Side-chain recognition between a minibinder and KaiB

The target was the circadian clock protein KaiB from a Deltaproteobacteria bacterium, or possibly one domain of it: MKPSKNSPATACEPFKFILFVAGQELNSVLAGENLRRLCQEHLPGRHSIEIIDVFQNMEIAFKNNIIITPTLIKVAPDPTVTIFGNLSDSKKLMHVLRP

The starting design was a helical minibinder of 84 residues: MSEEERISRKFYKINQNALEKLEELIRKYGDNPEEFEKELEELFKRFKKKFREEFKDINPKLVDEIIIILENYLREIIEQLEKQ

A model of the two together, with the target as the first chain:
Amino acid sequence: MKPSKNSPATACEPFKFILFVAGQELNSVLAGENLRRLCQEHLPGRHSIEIIDVFQNMEIAFKNNIIITPTLIKVAPDPTVTIFGNLSDSKKLMHVLRP
Amino acid sequence: MSEEERISRKFYKINQNALEKLEELIRKYGDNPEEFEKELEELFKRFKKKFREEFKDINPKLVDEIIIILENYLREIIEQLEKQ
């Protein structure tokens, strides 16, 4: 028996991203811009982006094993995926967007 | 500027410098496994020394844990390149 509750929940499930950045460092700014652009393009209204500045949030960064920046974590939907770099190569992020 | 922020800036600057140097070693010695491993060990020694000098007033166990995490991270990068 196949449940069809919460129709079409999989296609409407929001993507949750956390982007760890280092202040206004160039690659951190580029990562933020690229992430926002790609999410608006491919996930309009179906995403959330939290940006965490490691200069202000060192404990959170350590708990997440963030030792270089920028670093993107897709927290939802499962599985969790970590992507390093400024996201100028959209192929890395496009793989994460596949259900 | 808070003390936490000052520490974080030092930490991430040191880590980015280590990554840049690793990328240089891969470019220079990627075709020479024995010399690459020798240079990699020297890089890790210098990085650990600099890390401990800059953060000697911080919990030594935490510093050692961070160094281990970075070493594992850099080794994963190396392994990905060796599959090529």
């Amino acid at each position: 028996m196949k449940p069809s509750k919460n129709s079409p929940a999989t296609a409407c499930e929001p993507f949750k991203f956390i982007l760890f950045v280092a202040g206004q460092e160039l690659n951190s700014v580029l990562a933020g811009e690229n992430l926002r652009r790609l999410c608006q393009e491919h996930l309009p209204g179906r995403h959330s982006i939290e940006i965490i500045d490691v200069f202000q949030n060192m404990e959170i960064a350590f708990k997440n094993n963030i030792i270089i920046t920028p670093t993107l974590i897709k927290v939802a939907p499962d599985p969790t995926v970590t992507i390093f770099g400024n996201l100028s190569d959209s192929k890395k992020l496009m793989h994460v967007l596949r259900p | 500027m808070s003390e936490e922020e000052r520490i974080s800036r030092k930490f991430y600057k040191i880590n980015q410098n280590a990554l840049e140097k690793l990328e240089e070693l891969i470019r220079k010695y990627g075709d020479n496994p024995e010399e690459f491993e020798k240079e990699l060990e020297e890089l890790f020694k210098r990085f650990k020394k600099k890390f401990r000098e800059e953060f000697k007033d911080i919990n030594p166990k935490l510093v050692d844990e961070i160094i281990i995490i970075l070493e594992n991270y850099l080794r994963e990068i190396i392994e990905q390149l060796e599959k090529q």

This design lay against a largely nonpolar patch of KaiB through its first and third helices. On helix 1, Glu4, Glu5, Ile7, Ser8, Arg9 and Phe11 gathered around target Phe55, Met58 and Phe62. Further along, Tyr12, Asn15 and Leu19 followed the target loop from Ile66 to Thr69, the first two making hydrogen bonds to its backbone. Helix 3 brought Leu62 and Ile66 to target Phe62, and Ile69, Leu70 and Tyr73 to target Ile67, with Tyr73 also reaching Ile68 and Phe84.

All structures and effects on binding described here came from a predictive model, and none was measured at the bench. Each trial was built on the best design so far, the current lead, and compared with it.

1. Tyrosine in place of Glu4, alanine in place of Ile7 and leucine in place of Phe11 made the design less likely to bind, by the model. All three original helix 1 residues had touched target Met58, and Phe11 had also met Phe62 and Ile67. The variant could not be placed reliably on the target. Smaller side chains at positions 7 and 11 may have left the nonpolar patch poorly covered, but no single replacement could be blamed. The starting design remained the current lead.

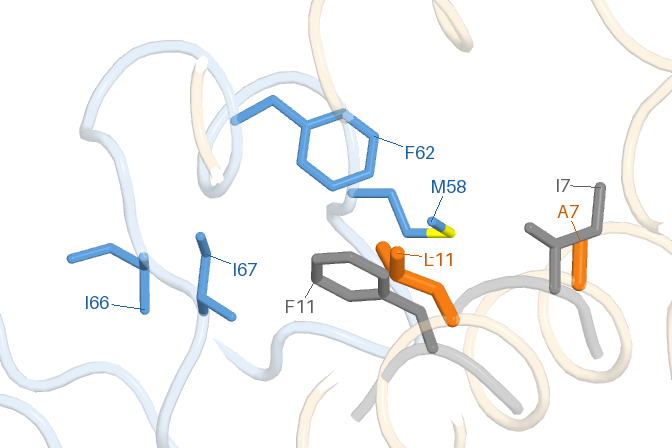
Leucine in place of Phe11 and alanine in place of Ile7 near target Met58, Phe62 and Ile67, with old side chains gray, new ones orange and target residues blue. Throughout, dashed lines are the polar contacts of just the one model drawn; only those that persist from model to model count as bonds in the text.

2. With phenylalanine in place of Leu74, the modelled interface improved. This helix 3 leucine had made no lasting contact with KaiB, whereas the ring reached target Ile68. Binder Ile77 also came against Ile68, while binder Leu62 and Ile66 left target Phe62. Better burial of Ile68 apparently outweighed those losses, and the variant became the current lead.

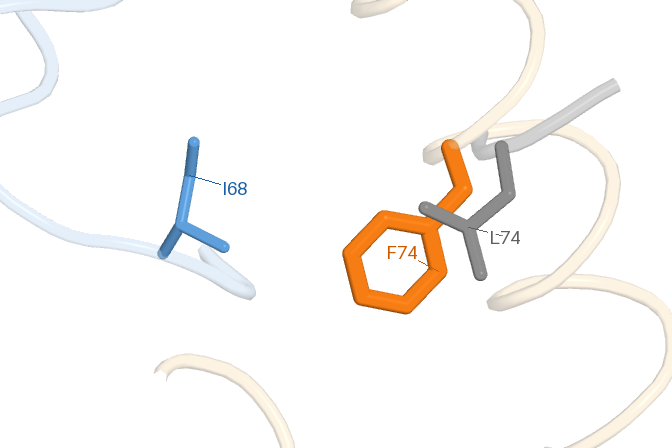
Phenylalanine in place of Leu74, beside target Ile68.

3. Alanine in place of Ile7, this time alone, was predicted to diminish binding. The isoleucine had rested against target Met58, which alanine's methyl group only grazed. The flexible, nonpolar methionine seemed to need a partner with more reach, so Ile7 stayed.

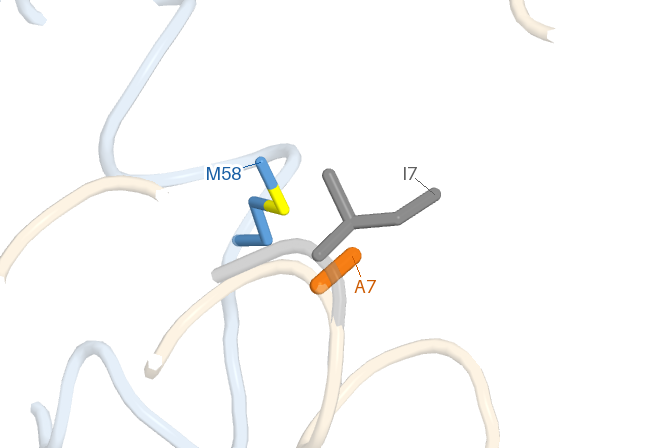
Alanine in place of Ile7, beside target Met58.

4. Phenylalanine in place of Leu19, on helix 1, was predicted to boost binding. Both side chains touched target Ile68, but the ring probably offered it a broader surface. Elsewhere, binder Tyr12 gained contact with target Phe55, and binder Tyr73 exchanged target Phe84 for contact and a hydrogen bond with Asn65. Binder Gln80 lost a hydrogen bond to the Phe84 backbone. Phe19 joined Phe74 in the current lead.

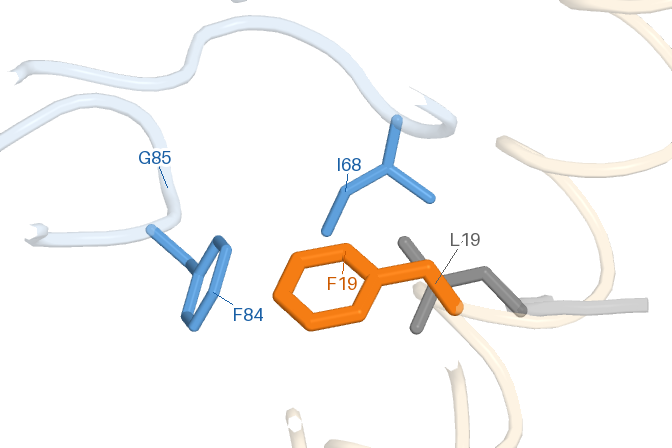
Phenylalanine in place of Leu19, with target Ile68, Phe84 and Gly85.

5. The modelled interface deteriorated sharply with phenylalanine in place of Ile69. By this stage the helix 3 isoleucine no longer held a consistent contact with KaiB, and the ring did reach target Ile67. However, binder Tyr73 lost its hold on target Asn65, including the hydrogen bond, and binder Tyr12 parted from Ile68. The added bulk may have crowded its neighbors, Tyr73 being one helical turn away. The replacement was dropped.

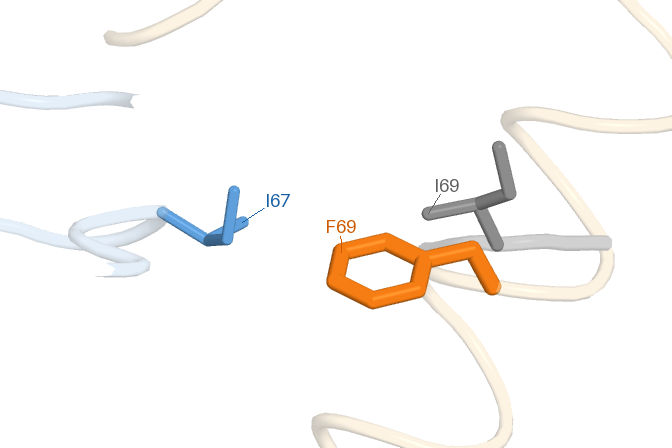
Phenylalanine in place of Ile69, beside target Ile67.

6. Alanine in place of Lys10 left the design much less likely to bind, by the model. This helix 1 lysine had no persistent partner on the target, yet without it no dependable binding arrangement emerged. The contacts did not explain the result, and Lys10 was retained.

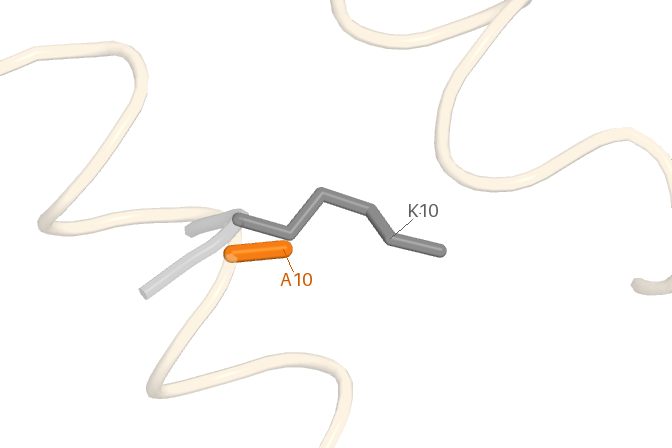
Alanine in place of Lys10, with no target residue near enough to be drawn.

7. Glutamate in place of Asp57 left predicted binding essentially unchanged. Neither residue engaged KaiB from this binder loop, and the replacement preserved the negative charge while adding only a methylene group. The current lead kept its aspartate.

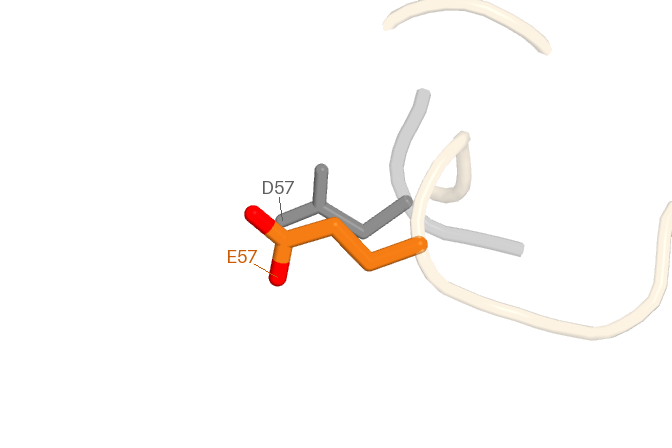
Glutamate in place of Asp57, with no target residue within drawing range.

8. Leucine in place of Ser8, glutamine in place of Glu37, isoleucine in place of Leu62 and isoleucine in place of Gln80 together improved the modelled interface. Ser8 had touched target Phe55 and Met58 and made a hydrogen bond to the Val54 backbone. Leucine gave up that bond but extended the contact to Phe62. On helix 3, Ile80 met target Phe84, as the glutamine had, now with a wholly nonpolar side chain. Positions 37 and 62 stayed clear of the target. Binder Glu5 lost a hydrogen bond to target Gln56, and binder Tyr12 left Phe55. Better hydrophobic matching at positions 8 and 80 was a plausible cause, though no replacement was tested alone. All four entered the current lead.

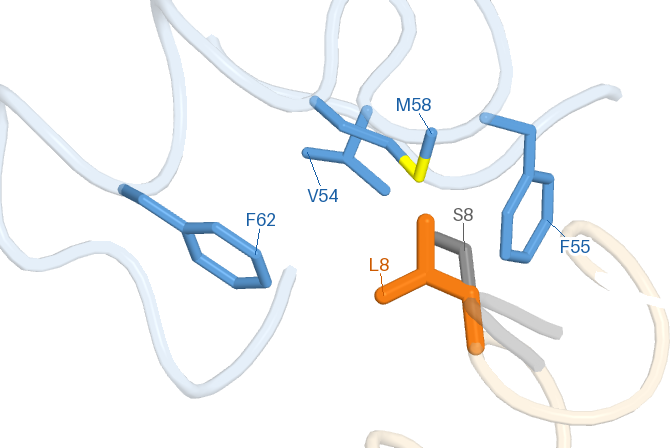
Leucine in place of Ser8, among target Val54, Phe55, Met58 and Phe62.

9. Phenylalanine in place of Ile69, tried on this new lead, was predicted to diminish binding greatly. The ring again reached target Ile67 where isoleucine had not, and the hydrogen bond from binder Tyr73 to Asn65 again vanished. Binder Phe11 also lost target Phe62, and binder Asn15 traded its hydrogen bond to the Ile67 backbone for simple contact. The ring seemed to gain its place at the expense of established interactions, and it was not kept.

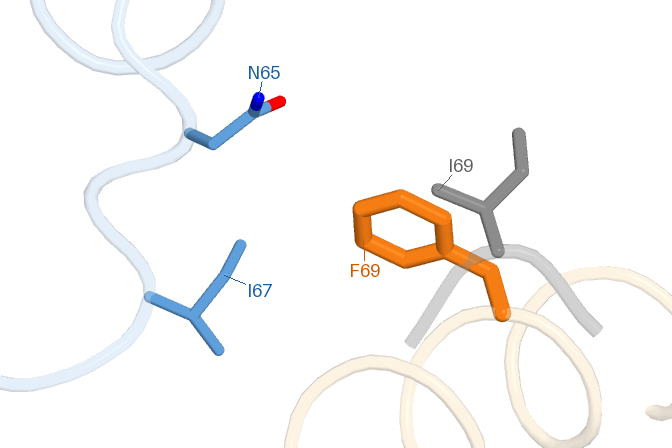
Phenylalanine in place of Ile69, with target Asn65 and Ile67.

10. With glycine in place of Gln16, the design was far less likely to bind, by the model. The helix 1 glutamine had formed a hydrogen bond to the backbone of target Thr69, and the variant found no well-defined position on KaiB. Glycine removes the bonding amide and also tends to destabilize helices, so either effect could have contributed. Gln16 stayed.

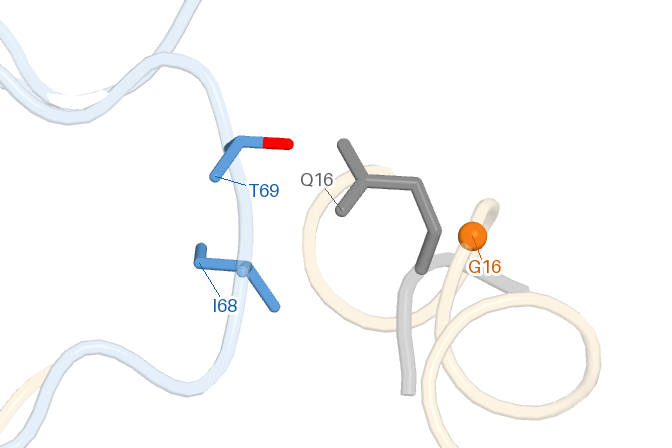
Glycine in place of Gln16 near target Ile68 and Thr69, with the variant laid onto the earlier design's pose.

11. Glutamate in place of Arg27, aspartate in place of Asn32 and phenylalanine in place of Ile69 caused the modelled interface to deteriorate markedly. The first two positions, on helix 1 and in a loop, lay off the interface before and after. Phe69 once more touched target Ile67, while binder Tyr73 lost its hydrogen bond to Asn65, Ile77 left Ile67 and Leu81 left Phe84. The pattern resembled that of Phe69 alone, although the added negative charge could not be cleared of a role. The set was discarded.

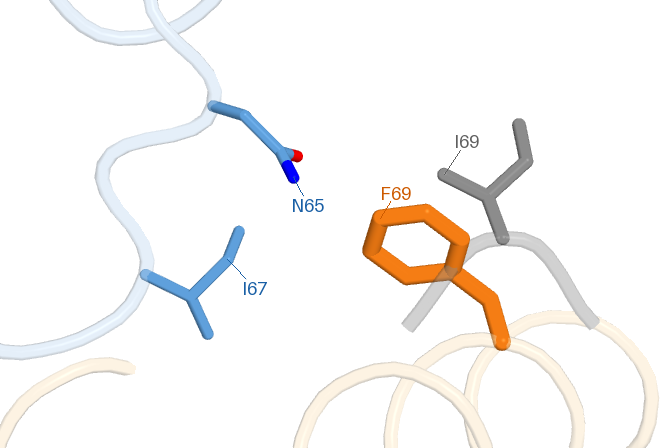
Phenylalanine in place of Ile69, shown with target Asn65 and Ile67.

12. Predicted binding held about level with valine in place of Ile26. Neither side chain touched KaiB from this part of helix 1. Binder Glu23 gained a salt bridge to target Lys92 and binder Ile80 reached Thr82, while binder Leu81 lost Phe84. These peripheral shifts brought no net advantage, and the current lead stood.

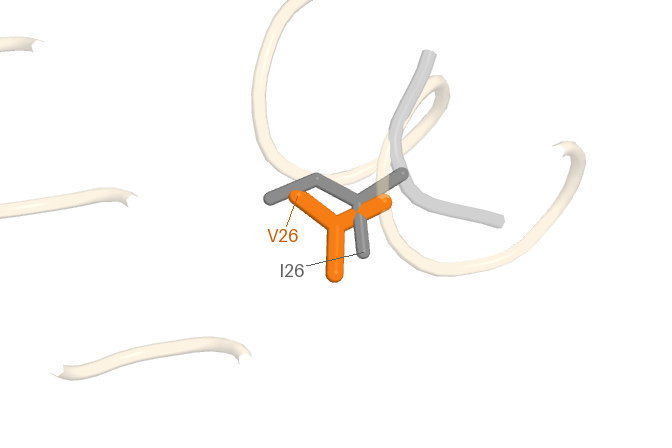
Valine in place of Ile26, with no target residue close enough to appear.

13. Methionine in place of Leu8 made no appreciable difference to the modelled interface. It met the same target residues, Phe55, Met58 and Phe62, suggesting that the site accepted a medium-sized nonpolar side chain whether branched or not. Leucine remained.

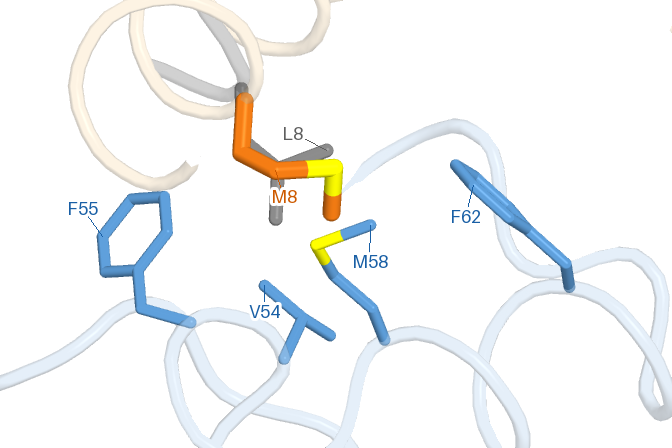
Methionine in place of Leu8, among target Val54, Phe55, Met58 and Phe62.

14. Phenylalanine in place of Glu5, asparagine in place of Gln16, tryptophan in place of Phe19 and tryptophan in place of Ile77 were together predicted to diminish binding severely. In the current lead, Glu5 touched target Phe55, Gln16 bonded to the Thr69 backbone, Phe19 and Ile77 shared Ile68 and Phe84, and Ile77 also met Ile67. The model could not settle the variant on the target. Two tryptophans may have overfilled the shared space, and asparagine may have been too short for the hydrogen bond, but these possibilities were not separated. None was adopted.

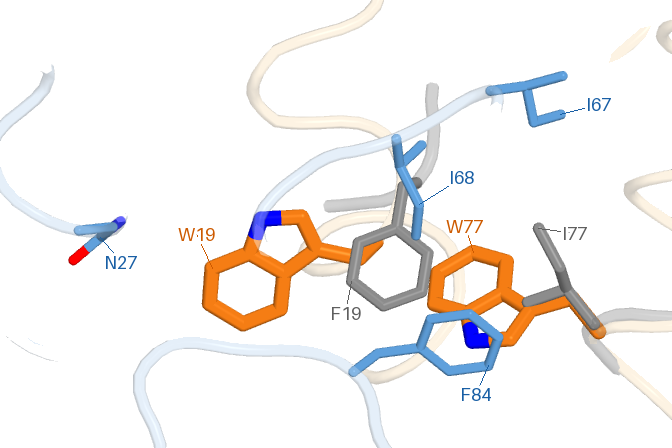
Tryptophans in place of Phe19 and Ile77 near target Ile67, Ile68 and Phe84, with the variant laid onto the earlier design's pose.

15. Aspartate in place of Glu4, glutamine in place of Arg9, aspartate in place of Gln16 and tyrosine in place of Phe19 made the design much less likely to bind, by the model. Position 4, by now out of contact, stayed so, and position 9 still met target Phe55, but the binder shifted as a whole. Asp16 abandoned target Thr69 for hydrogen bonds to Asn27 and Ser28, close to the like charge of Glu25. Tyr19 left Ile68, lying against Phe84 and Gly85 and bonding to Lys92. Binder Lys13 and Glu5 found new partners, but Leu8 lost target Phe55, Phe11 lost Phe62 and Tyr12 lost Ile68. The new polar contacts appeared to be poor compensation for the disrupted hydrophobic fit. The current lead was unchanged.

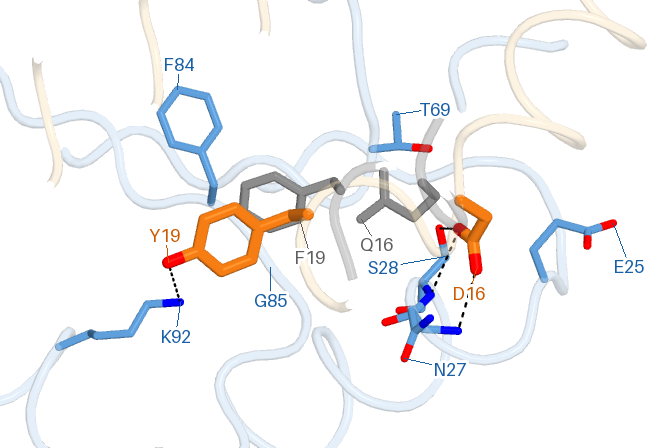
Aspartate in place of Gln16 and tyrosine in place of Phe19, with target Glu25, Asn27, Ser28, Thr69, Phe84 and Lys92, the old binder being laid onto the new pose.

16. With phenylalanine in place of Ile69, serine in place of Leu70 and asparagine in place of Tyr73, the modelled interface improved. Unlike the isoleucine, Phe69 reached target Ile67, and this time Phe62 as well. Ser70 only brushed Ile67, which leucine had pressed against. Asn73 kept the tyrosine's contacts with Asn65 and Ile67 but not its hydrogen bond, and binder Asn15 gained contact with Ile67. Since Phe69 had fared badly whenever Leu70 and Tyr73 were present, the smaller neighbors probably made room for it, though their separate contributions were unknown. All three were carried forward.

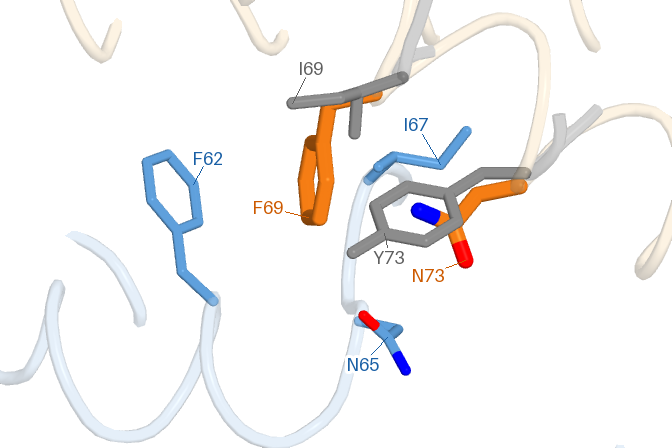
Asparagine in place of Tyr73 and phenylalanine in place of Ile69, with target Phe62, Asn65 and Ile67.

The design from trial 16 was the best overall, far more likely to bind than the starting design by the model, and its interface was predicted with confidence. It carried Leu8, Phe19, Gln37, Ile62, Phe69, Ser70, Asn73, Phe74 and Ile80: MSEEERILRKFYKINQNAFEKLEELIRKYGDNPEEFQKELEELFKRFKKKFREEFKDINPKIVDEIIIFSENNFREIIEILEKQ

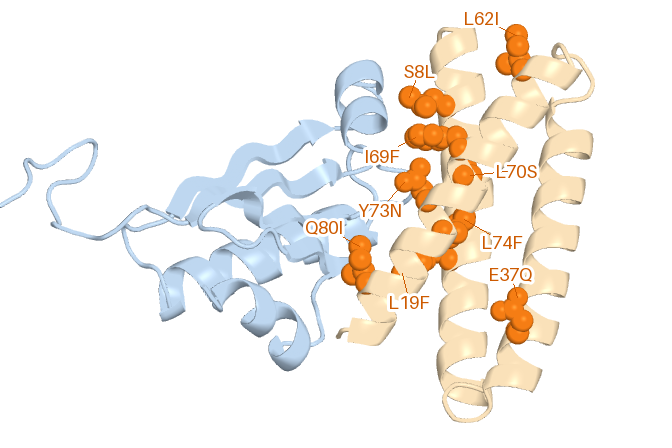
The whole final complex, with the target pale blue, the binder pale orange and side chains that differ from the start as orange spheres.

For this face of KaiB, the predictions favored broad hydrophobic coverage centered on target Ile67 and Ile68. Phenylalanines at binder positions 19 and 74 suited Ile68, with Phe11, Tyr12 and Ile77 completing the surroundings of the pair. Target Phe55, Met58 and Phe62 were served by leucine or methionine at position 8, and isoleucine was preferred to alanine at position 7. Binder Phe19, Ile77, Ile80 and Leu81 covered target Phe84. The favored polar contacts ran from binder Tyr12, Asn15 and Gln16 to the backbone of target Ile66, Ile67 and Thr69, respectively.

The predictions disfavored removing Lys10, despite its lack of contacts, and every variant that shortened Gln16. Tryptophan or tyrosine at position 19 and tryptophan at position 77 appeared only in unfavorable combinations and called for caution. Phenylalanine at position 69 was disfavored beside Leu70 and Tyr73 but formed part of the best design once both were smaller, suggesting that a large side chain near target Ile67 should be chosen together with its neighbors.